# Side-chain replacements in a minibinder against a phage gp6-like head-tail connector protein

Target, the phage gp6-like head-tail connector protein from Pseudomonadota: MALIDRVKERTGSSLSDTELQAMIDAIIAEIDARFGPTGETTILLGESPDLPRYRHMLRLTRPMDESKPVTIVEIDPGWSGTSTSETVLAADDYRLMHGGRTLQRLWDGTNGHRYWASLVRITYTPIGALAMRDEAVIRLMAIDVGNPGALKSEHAGDYSWTAASGQELSQAREDVFTWLGGVLGAGTMTMA

Starting binder, 63 residues: GEKMYKITFYIPKINKTKTAIASESLLEEAKDMTVDVYMDYTGILIFEEAKKKLKMIVEEIEQ

Folding the sequences together gives this model.
């Protein structure tokens, strides 16, 4: 069943398919902007003031789909400081940990370095969780479609009808994003 | 909102106490992160060994 059909079933909306699809596309873009798009991506991981400079553990920004290939490139792993060189790591140079969130450097592999280079370029596929992303779209559509923007009246003695307040709508939407962030491993986590 | 947690742990090599803050949905991942950080500071290469040695205090934060 296509996502738009699931949205129609869950929201009961009478909006045209064109209007619904435009709203769905905008929500998908919003999700991608917050959590990154699905599919293969490339990141650069550098030094952090909150972590030791010489590290053998390297944490990915998004958990990896372990069934998909990864390419890891160390930039200036010899710490020359005078020119940029790159080393493409072999599979025996690292180990996946914590369900694909963390890479441990293995010093006895093909490219025998004890620590991660200060700058590492990683091409990988984050976990997709596509069913949960679709559910988030459906929940956000239900919020957006169910609240067509009617004005709230607070005049005494006046007859009026009321949509949810802007603040309540905003919070309902943020609750969906918070839930999805937890599913995707993208919640708030800080260290001092 | 979602419950928030504070993780406090001590790194002897640098004589410092570190704190991590995480939402409930990320609490177990935050614990793993603190063990990984401990491994980097101590040079311990086996996660389960580091996990046994590291003492952390986990507290729910009142909102």
């Amino acid at each position: 069943m296509a996502l738009i059909d699931r949205v129609k079933e869950r929201t009961g909306s009478s909006l045209s398919d064109t209007e619904l699809q435009a709203m769905i596309d905008a929500i998908i873009a919003e999700i991608d902007a917050r959590f990154g798009p699905t599919g293969e991506t490339t990141i650069l991981l550098g030094e952090s003031p909150d972590l030791p400079r010489y590290r053998h553990m390297l944490r990915l920004t998004r958990p990896m789909d372990e069934s998909k290939p990864v390419t890891i490139v160390e930039i200036d792993p010899g710490w020359s400081g005078t020119s940029t060189s790159e080393t493409v790591l072999a599979a025996d140079d690292y180990r996946l940990m914590h369900g694909g969130r963390t890479l441990q450097r293995l010093w006895d592999g093909t490219n025998g370095h004890r620590y991660w280079a200060s700058l590492v370029r990683i091409t990988y596929t984050p976990i997709g969780a596509l069913a949960m992303r679709d559910e988030a779209v459906i929940r956000l559509m239900a919020i957006d479609v169910g609240n067509p923007g009617a004005l709230k009246s607070e005049h005494a003695g006046d007859y009026s009808w009321t949509a949810a307040s802007g603040q309540e709508l905003s919070q309902a939407r943020e609750d969906v994003f918070t839930w999805l962030g937890g599913v995707l491993g993208a919640g708030t986590m800080t260290m001092a | 909102g979602e419950k928030m947690y504070k993780i406090t742990f001590y790194i002897p090599k640098i004589n410092k106490t570190k704190t991590a803050i995480a939402s409930e949905s990320l609490l177990e991942e935050a614990k793993d992160m603190t063990v990984d950080v401990y491994m980097d500071y101590t040079g311990i290469l086996i996660f389960e060994e580091a996990k046994k040695k590291l003492k952390m205090i986990v507290e729910e934060i009142e909102q």

The site had two main parts. The binder's second strand paired, backbone to backbone, with T188, T190 and A192 at the target's C-terminus, while the intervening M189 and M191 met binder side chains. The binder's first helix and the residues just after it covered a more polar target surface that included H56, R59, H98 and R101.

All structures and binding effects described here were computed, not measured. Each trial made replacements in the template, meaning the best design up to that point.

1. A22T and Y41R were tried together. Binder A22, on the second strand, had grazed target T188 and M189, and Y41, on the first helix, had rested against target P52. The variant was predicted to be a weaker binder than the template. T22 hydrogen-bonded to the T188 backbone, but R41 found no lasting partner, and the binder shifted, parting its F9 from target M191. Losing the ring against proline may have mattered, though the replacements were not separated.

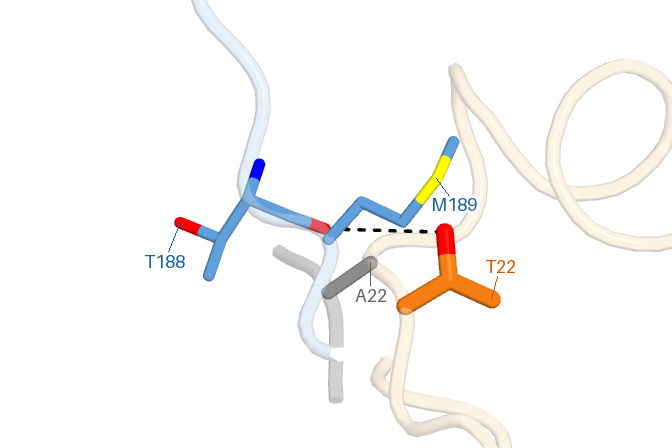
A22T beside target T188 and M189, with the old side chain gray, the new one orange and the target blue. The close-ups each come from a single predicted structure, whose polar contacts are dashed; the description keeps to bonds found in a majority of the models.

2. A20V enlarged a second-strand residue that had only brushed target T190 and M191. With A20V, the predicted association deteriorated sharply. No reliable binding arrangement emerged, leaving no new contacts to interpret. Alanine may have suited the close fit beside the paired strands better than a branched side chain.

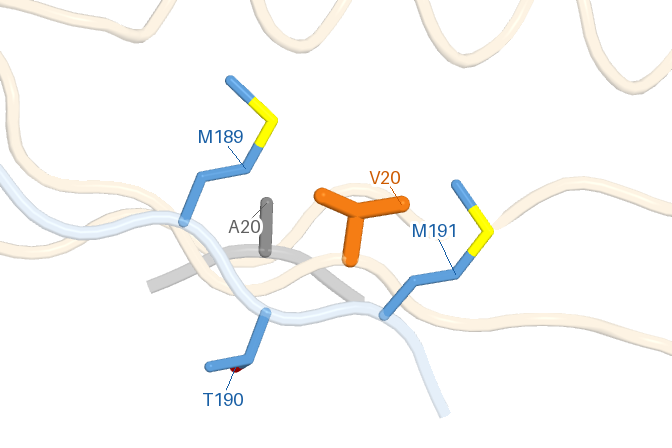
A20V with target M189, T190 and M191.

3. F9M replaced a ring on the binder's first strand that had lain against target M191. Modelled in complex with the target, the variant appeared to bind more weakly. M9 kept no consistent contact, suggesting that a flexible chain could not stand in for the broad, rigid ring, although both are hydrophobic.

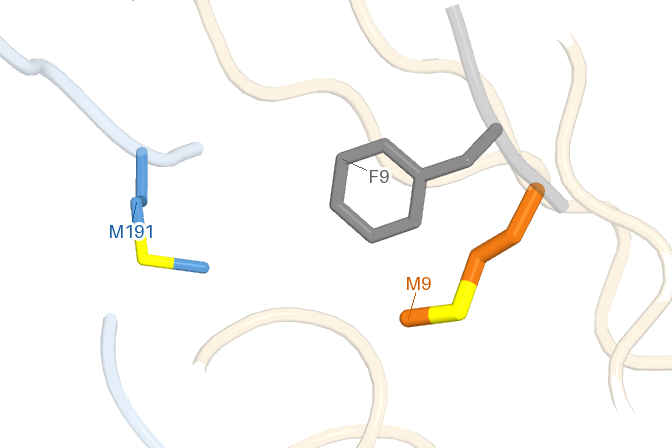
F9M with target M191.

4. Y41L put leucine in place of the binder ring that had met target P52. This variant was a weaker predicted binder than the template. L41 made no steady contact, and the binder moved, losing its F9 contact with target M191 and its M33 contact with target R59. The same losses had accompanied Y41R, so the tyrosine probably helped set the binder's position.

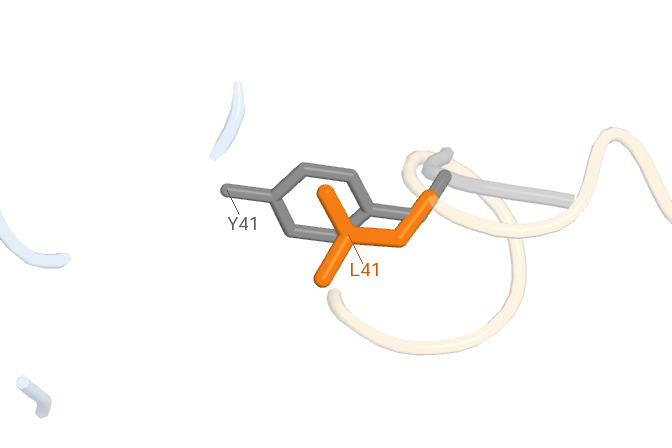
Y41L, with the old binder laid onto the new pose and no target residue near enough to draw.

5. A20S was paired with E29I. Binder A20 had lightly touched target T190 and M191, while E29, on the first helix, had formed salt bridges with target R59 and R101. With both replacements, the computed association deteriorated. S20 met target M191 and hydrogen-bonded to the A192 backbone, and I29 lay against target H98, R101 and M189. However, the binder shifted and its T19 lost a backbone bond to A192. The new contacts apparently did not repay the lost charge and strand pairing.

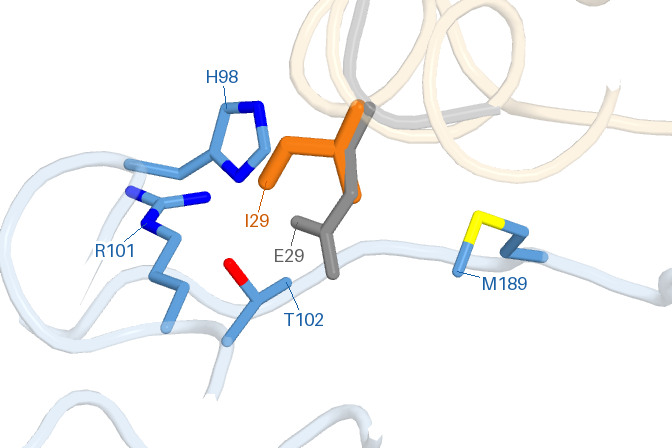
E29I with target H98, R101, T102 and M189, the old binder laid onto the new pose.

6. E29D shortened the binder acid that had bridged target R59 and R101, and I61L changed a loop residue with no regular target contact. In the modelled complex, the variant appeared to bind more strongly, and it became the template. D29 kept both salt bridges and the contact with target M189, while L61 stayed out of the interface. A shorter acid may lose less freedom on binding, but the contacts did not explain the gain, and neither replacement was tested alone.

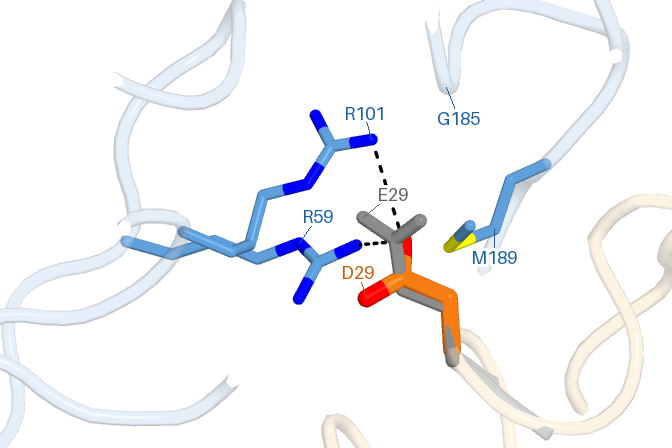
E29D with target R59, R101, G185 and M189.

7. D40T altered a first-helix residue that had nestled against target P52, R55 and M57 and hydrogen-bonded to the backbone of H56 and M57. The variant was predicted to bind far more weakly than the template. T40 touched target P52 and Y54, bonding to the Y54 backbone instead, and binder D29 lost its salt bridge to target R101. A carboxylate can accept hydrogen bonds from neighbouring backbone amides, a grip that threonine probably could not reproduce.

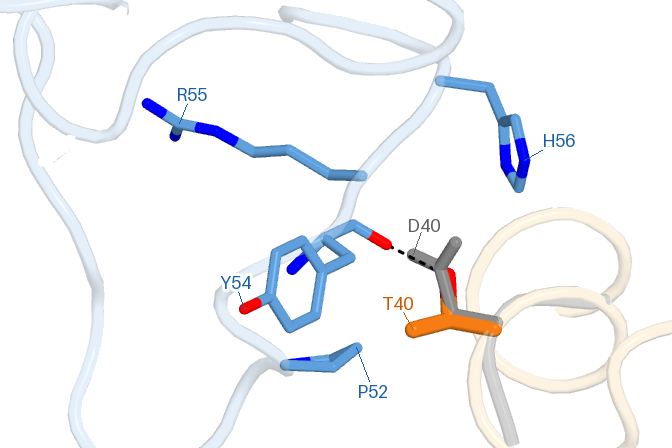
D40T with target P52, Y54, R55 and H56, the old binder laid onto the new pose.

8. F9Y and A22E changed both binder strands, where F9 had contacted target M191 and A22 had skimmed target T188 and M189. With this pair, the predicted association deteriorated greatly. The binder could not be placed with confidence. Both replacements put polar groups near target methionines, and either could have been responsible.

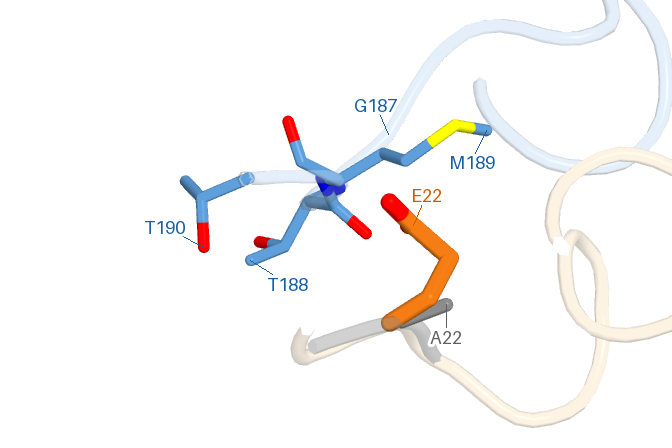
A22E with target G187 to T190, the variant laid onto the earlier design's pose.

9. A22V alone replaced the binder alanine beside target T188 and M189. Modelled with the target, the variant seemed a much weaker binder. It gave no dependable complex. Alanine may have let the strands sit together best, although the similarly shaped threonine had allowed a shifted complex in trial 1, so bulk alone was an incomplete explanation.

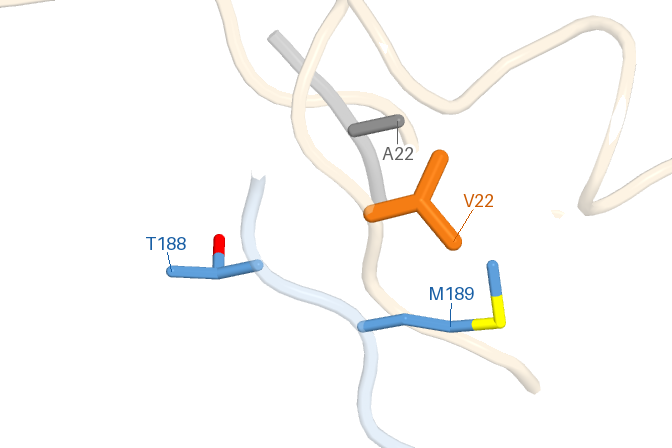
A22V with target T188 and M189.

10. L26M and D40A changed opposite ends of the first helix. L26 had covered target G185, A186, G187 and M189, and D40 had held the backbone of target H56 and M57. The variant was computed to be a far weaker binder than the template. M26 met target R101, G187 and T188, A40 touched only target P52 and Y54, and binder D36 lost its hydrogen bond to target H98. Removing the carboxylate was a plausible cause, given trial 7, though M26 may have contributed.

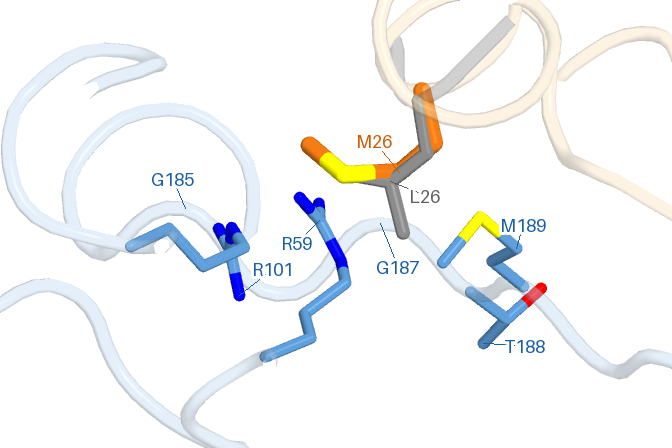
L26M near target R59, R101, G187, T188 and M189, the old binder laid onto the new pose.

11. A22S came with V37L. Binder A22 had sat at the edge of target T188 and M189, and V37, on the first helix, had pressed against target M191. With these replacements, the modelled association worsened severely. No trustworthy arrangement was found. Either a hydroxyl beside the paired strands or a longer side chain beside M191 might have disturbed the fit.

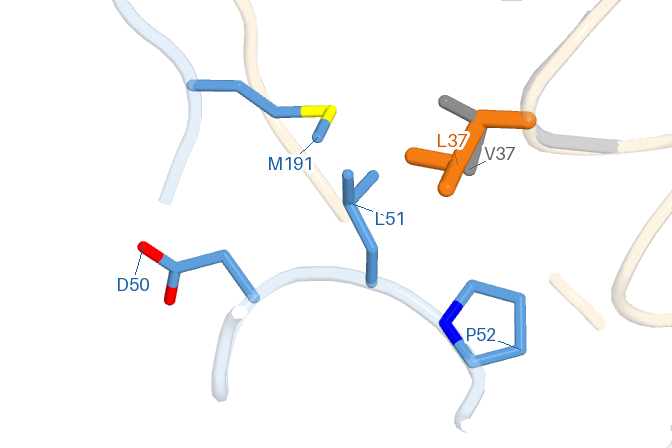
V37L with target D50, L51, P52 and M191, the variant laid onto the earlier design's pose.

12. D29N and D40A replaced two binder acids, the first paired with target R59 and R101, the second with the backbone of target H56 and M57. When modelled, the variant appeared to bind far more weakly, and its position on the target was uncertain. Asparagine cannot form a salt bridge and alanine has no side-chain acceptor, so two polar anchors were probably compromised at once.

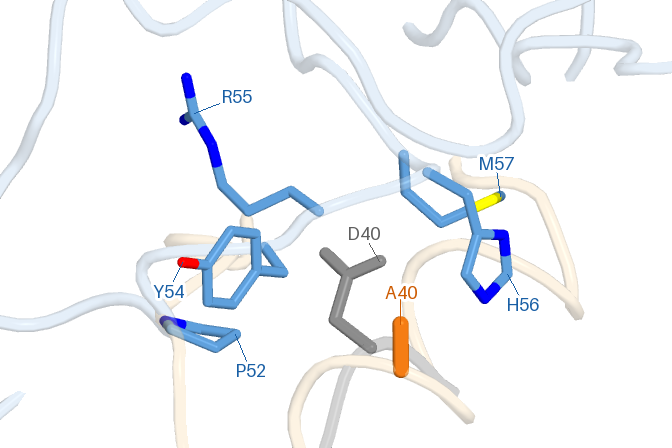
D40A with target P52 and Y54 to M57, the variant laid onto the earlier design's pose.

13. A20G removed the binder methyl group near target T190 and M191, while D29E restored glutamate where aspartate had bridged target R59 and R101. The variant was a much weaker predicted binder than the template, with no convincing bound structure. Since the starting design had accommodated E29, suspicion fell on glycine, which tends to destabilise strands, but A20G was not tested separately.

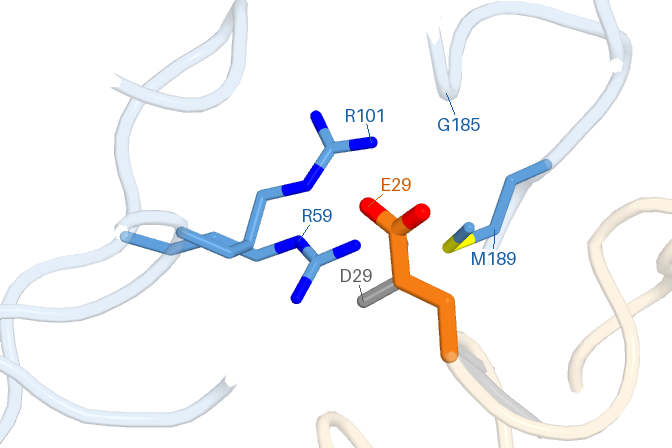
D29E with target R59, R101, G185 and M189, the variant laid onto the earlier design's pose.

14. L45F changed the loop after the first helix, where leucine had leaned on target H56 and made a backbone hydrogen bond to target Q104. With L45F, the predicted association improved, and the replacement joined the template. F45 kept the hydrogen bond but lay against target Q104 and L106 instead of H56. The larger, flat side chain probably reached a hydrophobic surface that leucine had left uncovered.

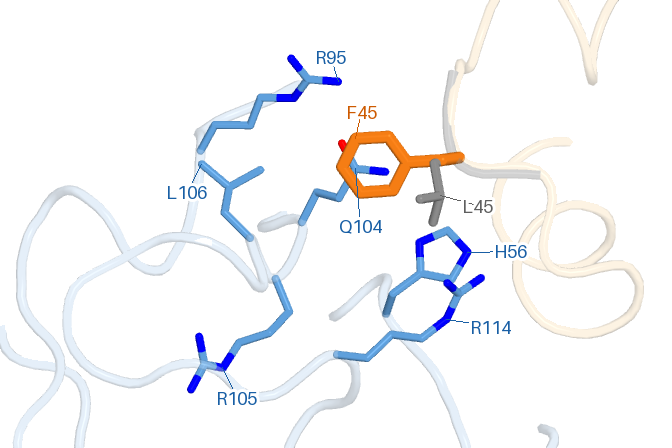
L45F with target H56, R95, Q104, R105, L106 and R114.

15. I21A was combined with D36N. Binder I21 had paired through its backbone with target T190, and D36, on the first helix, had touched target M57 and hydrogen-bonded to H98 and T102. Modelled against the target, the variant seemed far weaker as a binder, and no reliable complex was obtained. Asparagine turns an acceptor oxygen into a donor group, and alanine favors strands less than isoleucine does, so either change could have explained the result.

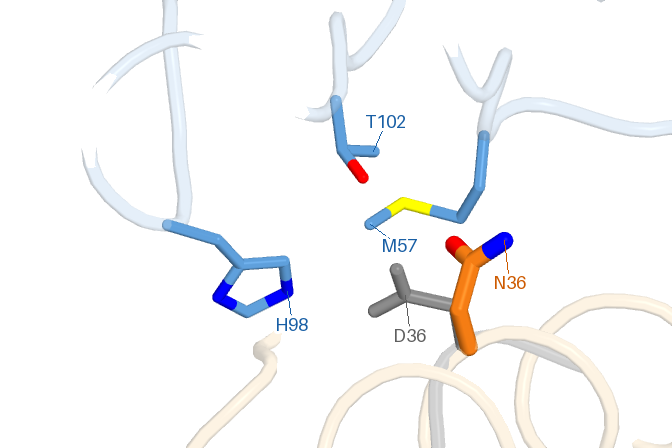
D36N with target M57, H98 and T102, the variant laid onto the earlier design's pose.

16. V37I added one carbon to a binder side chain that had contacted target M191. The variant was predicted to be a weaker binder than the template. I37 kept that contact and reached target L51, but binder I44 lost its backbone hydrogen bond to target H56. The extra bulk may have nudged the helix and the following loop, at a cost that the added contacts did not cover.

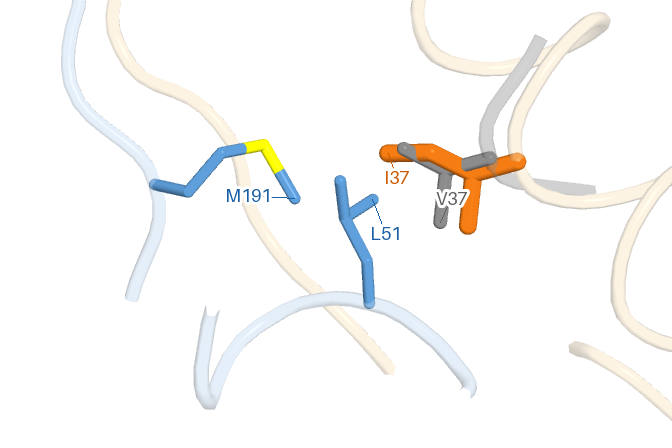
V37I with target L51 and M191.

17. L26A and M33W shrank one first-helix residue and enlarged another. L26 had lain over target G185 and G187, and M33 against target R59, M189 and M191. With the pair, the computed association improved, and both entered the template. A26 touched G187 and M189, while W33 kept the methionine's partners and added target T190. Binder K18 and A20 also met M191, and binder S23 gained a backbone bond with target T188. The broad indole may have covered the target strand more fully while alanine let it settle closer, but their shares could not be separated.

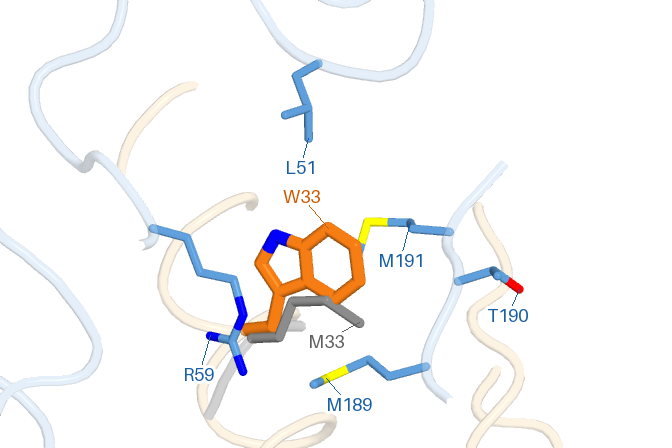
M33W with target L51, R59, M189, T190 and M191.

18. I21T changed the second-strand residue whose backbone had bonded to that of target T190. In the modelled complex, the variant seemed about equal to the template in binding, and I21 was retained. T21 made the same bond. The contact did not involve the side chain, and threonine, β-branched like isoleucine, probably preserved the strand's shape.

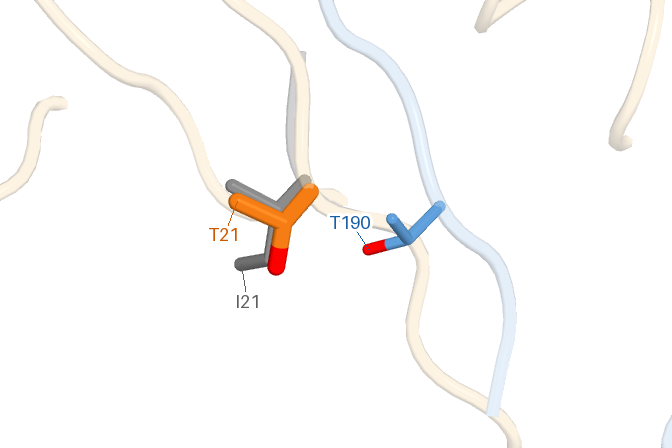
I21T with target T190.

The best design overall came from trial 17 and carried L26A, E29D, M33W, L45F and I61L. It was predicted to bind far better than the starting design, and its interface was modelled with confidence.

Final binder: GEKMYKITFYIPKINKTKTAIASESALEDAKDWTVDVYMDYTGIFIFEEAKKKLKMIVEELEQ

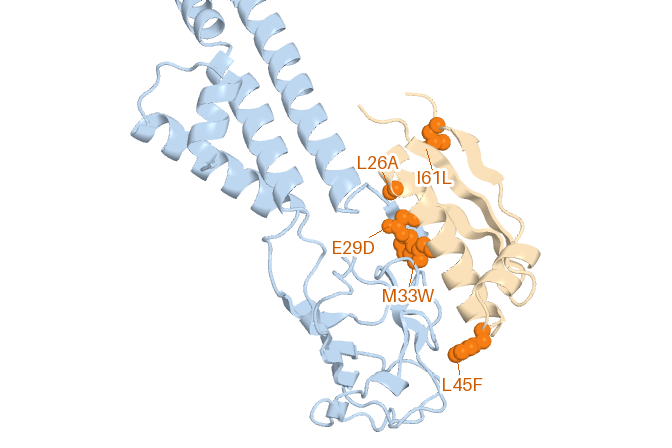
The whole final complex, with the target pale blue, the binder pale orange and side chains that differ from the start as orange spheres.

Against this target, the predictions favor a binder strand whose backbone at positions 19, 21 and 23 pairs with target A192, T190 and T188. Binder position 21 accepted isoleucine or threonine, whereas 20 and 22 were best left as alanine: every variant that changed either fared worse, despite their slight initial contacts. Around target M189 and M191, the predictions favor closely fitted hydrophobic residues on the binder, namely F9, V37, and W33 together with A26. Binder rings were also preferred at 41, against target P52, and at 45, against target Q104 and L106.

For the polar surface, the predictions favor aspartates along the binder helix: D29 for target R59 and R101, D36 for target H98 and T102, and D40 for the backbone of target H56 and M57. Of these, only D40 was tested by a lone replacement. The predictions argue against neutralising these acids, giving up the rings at 9 and 41, enlarging position 37, or gaining new contacts at the expense of existing backbone hydrogen bonds.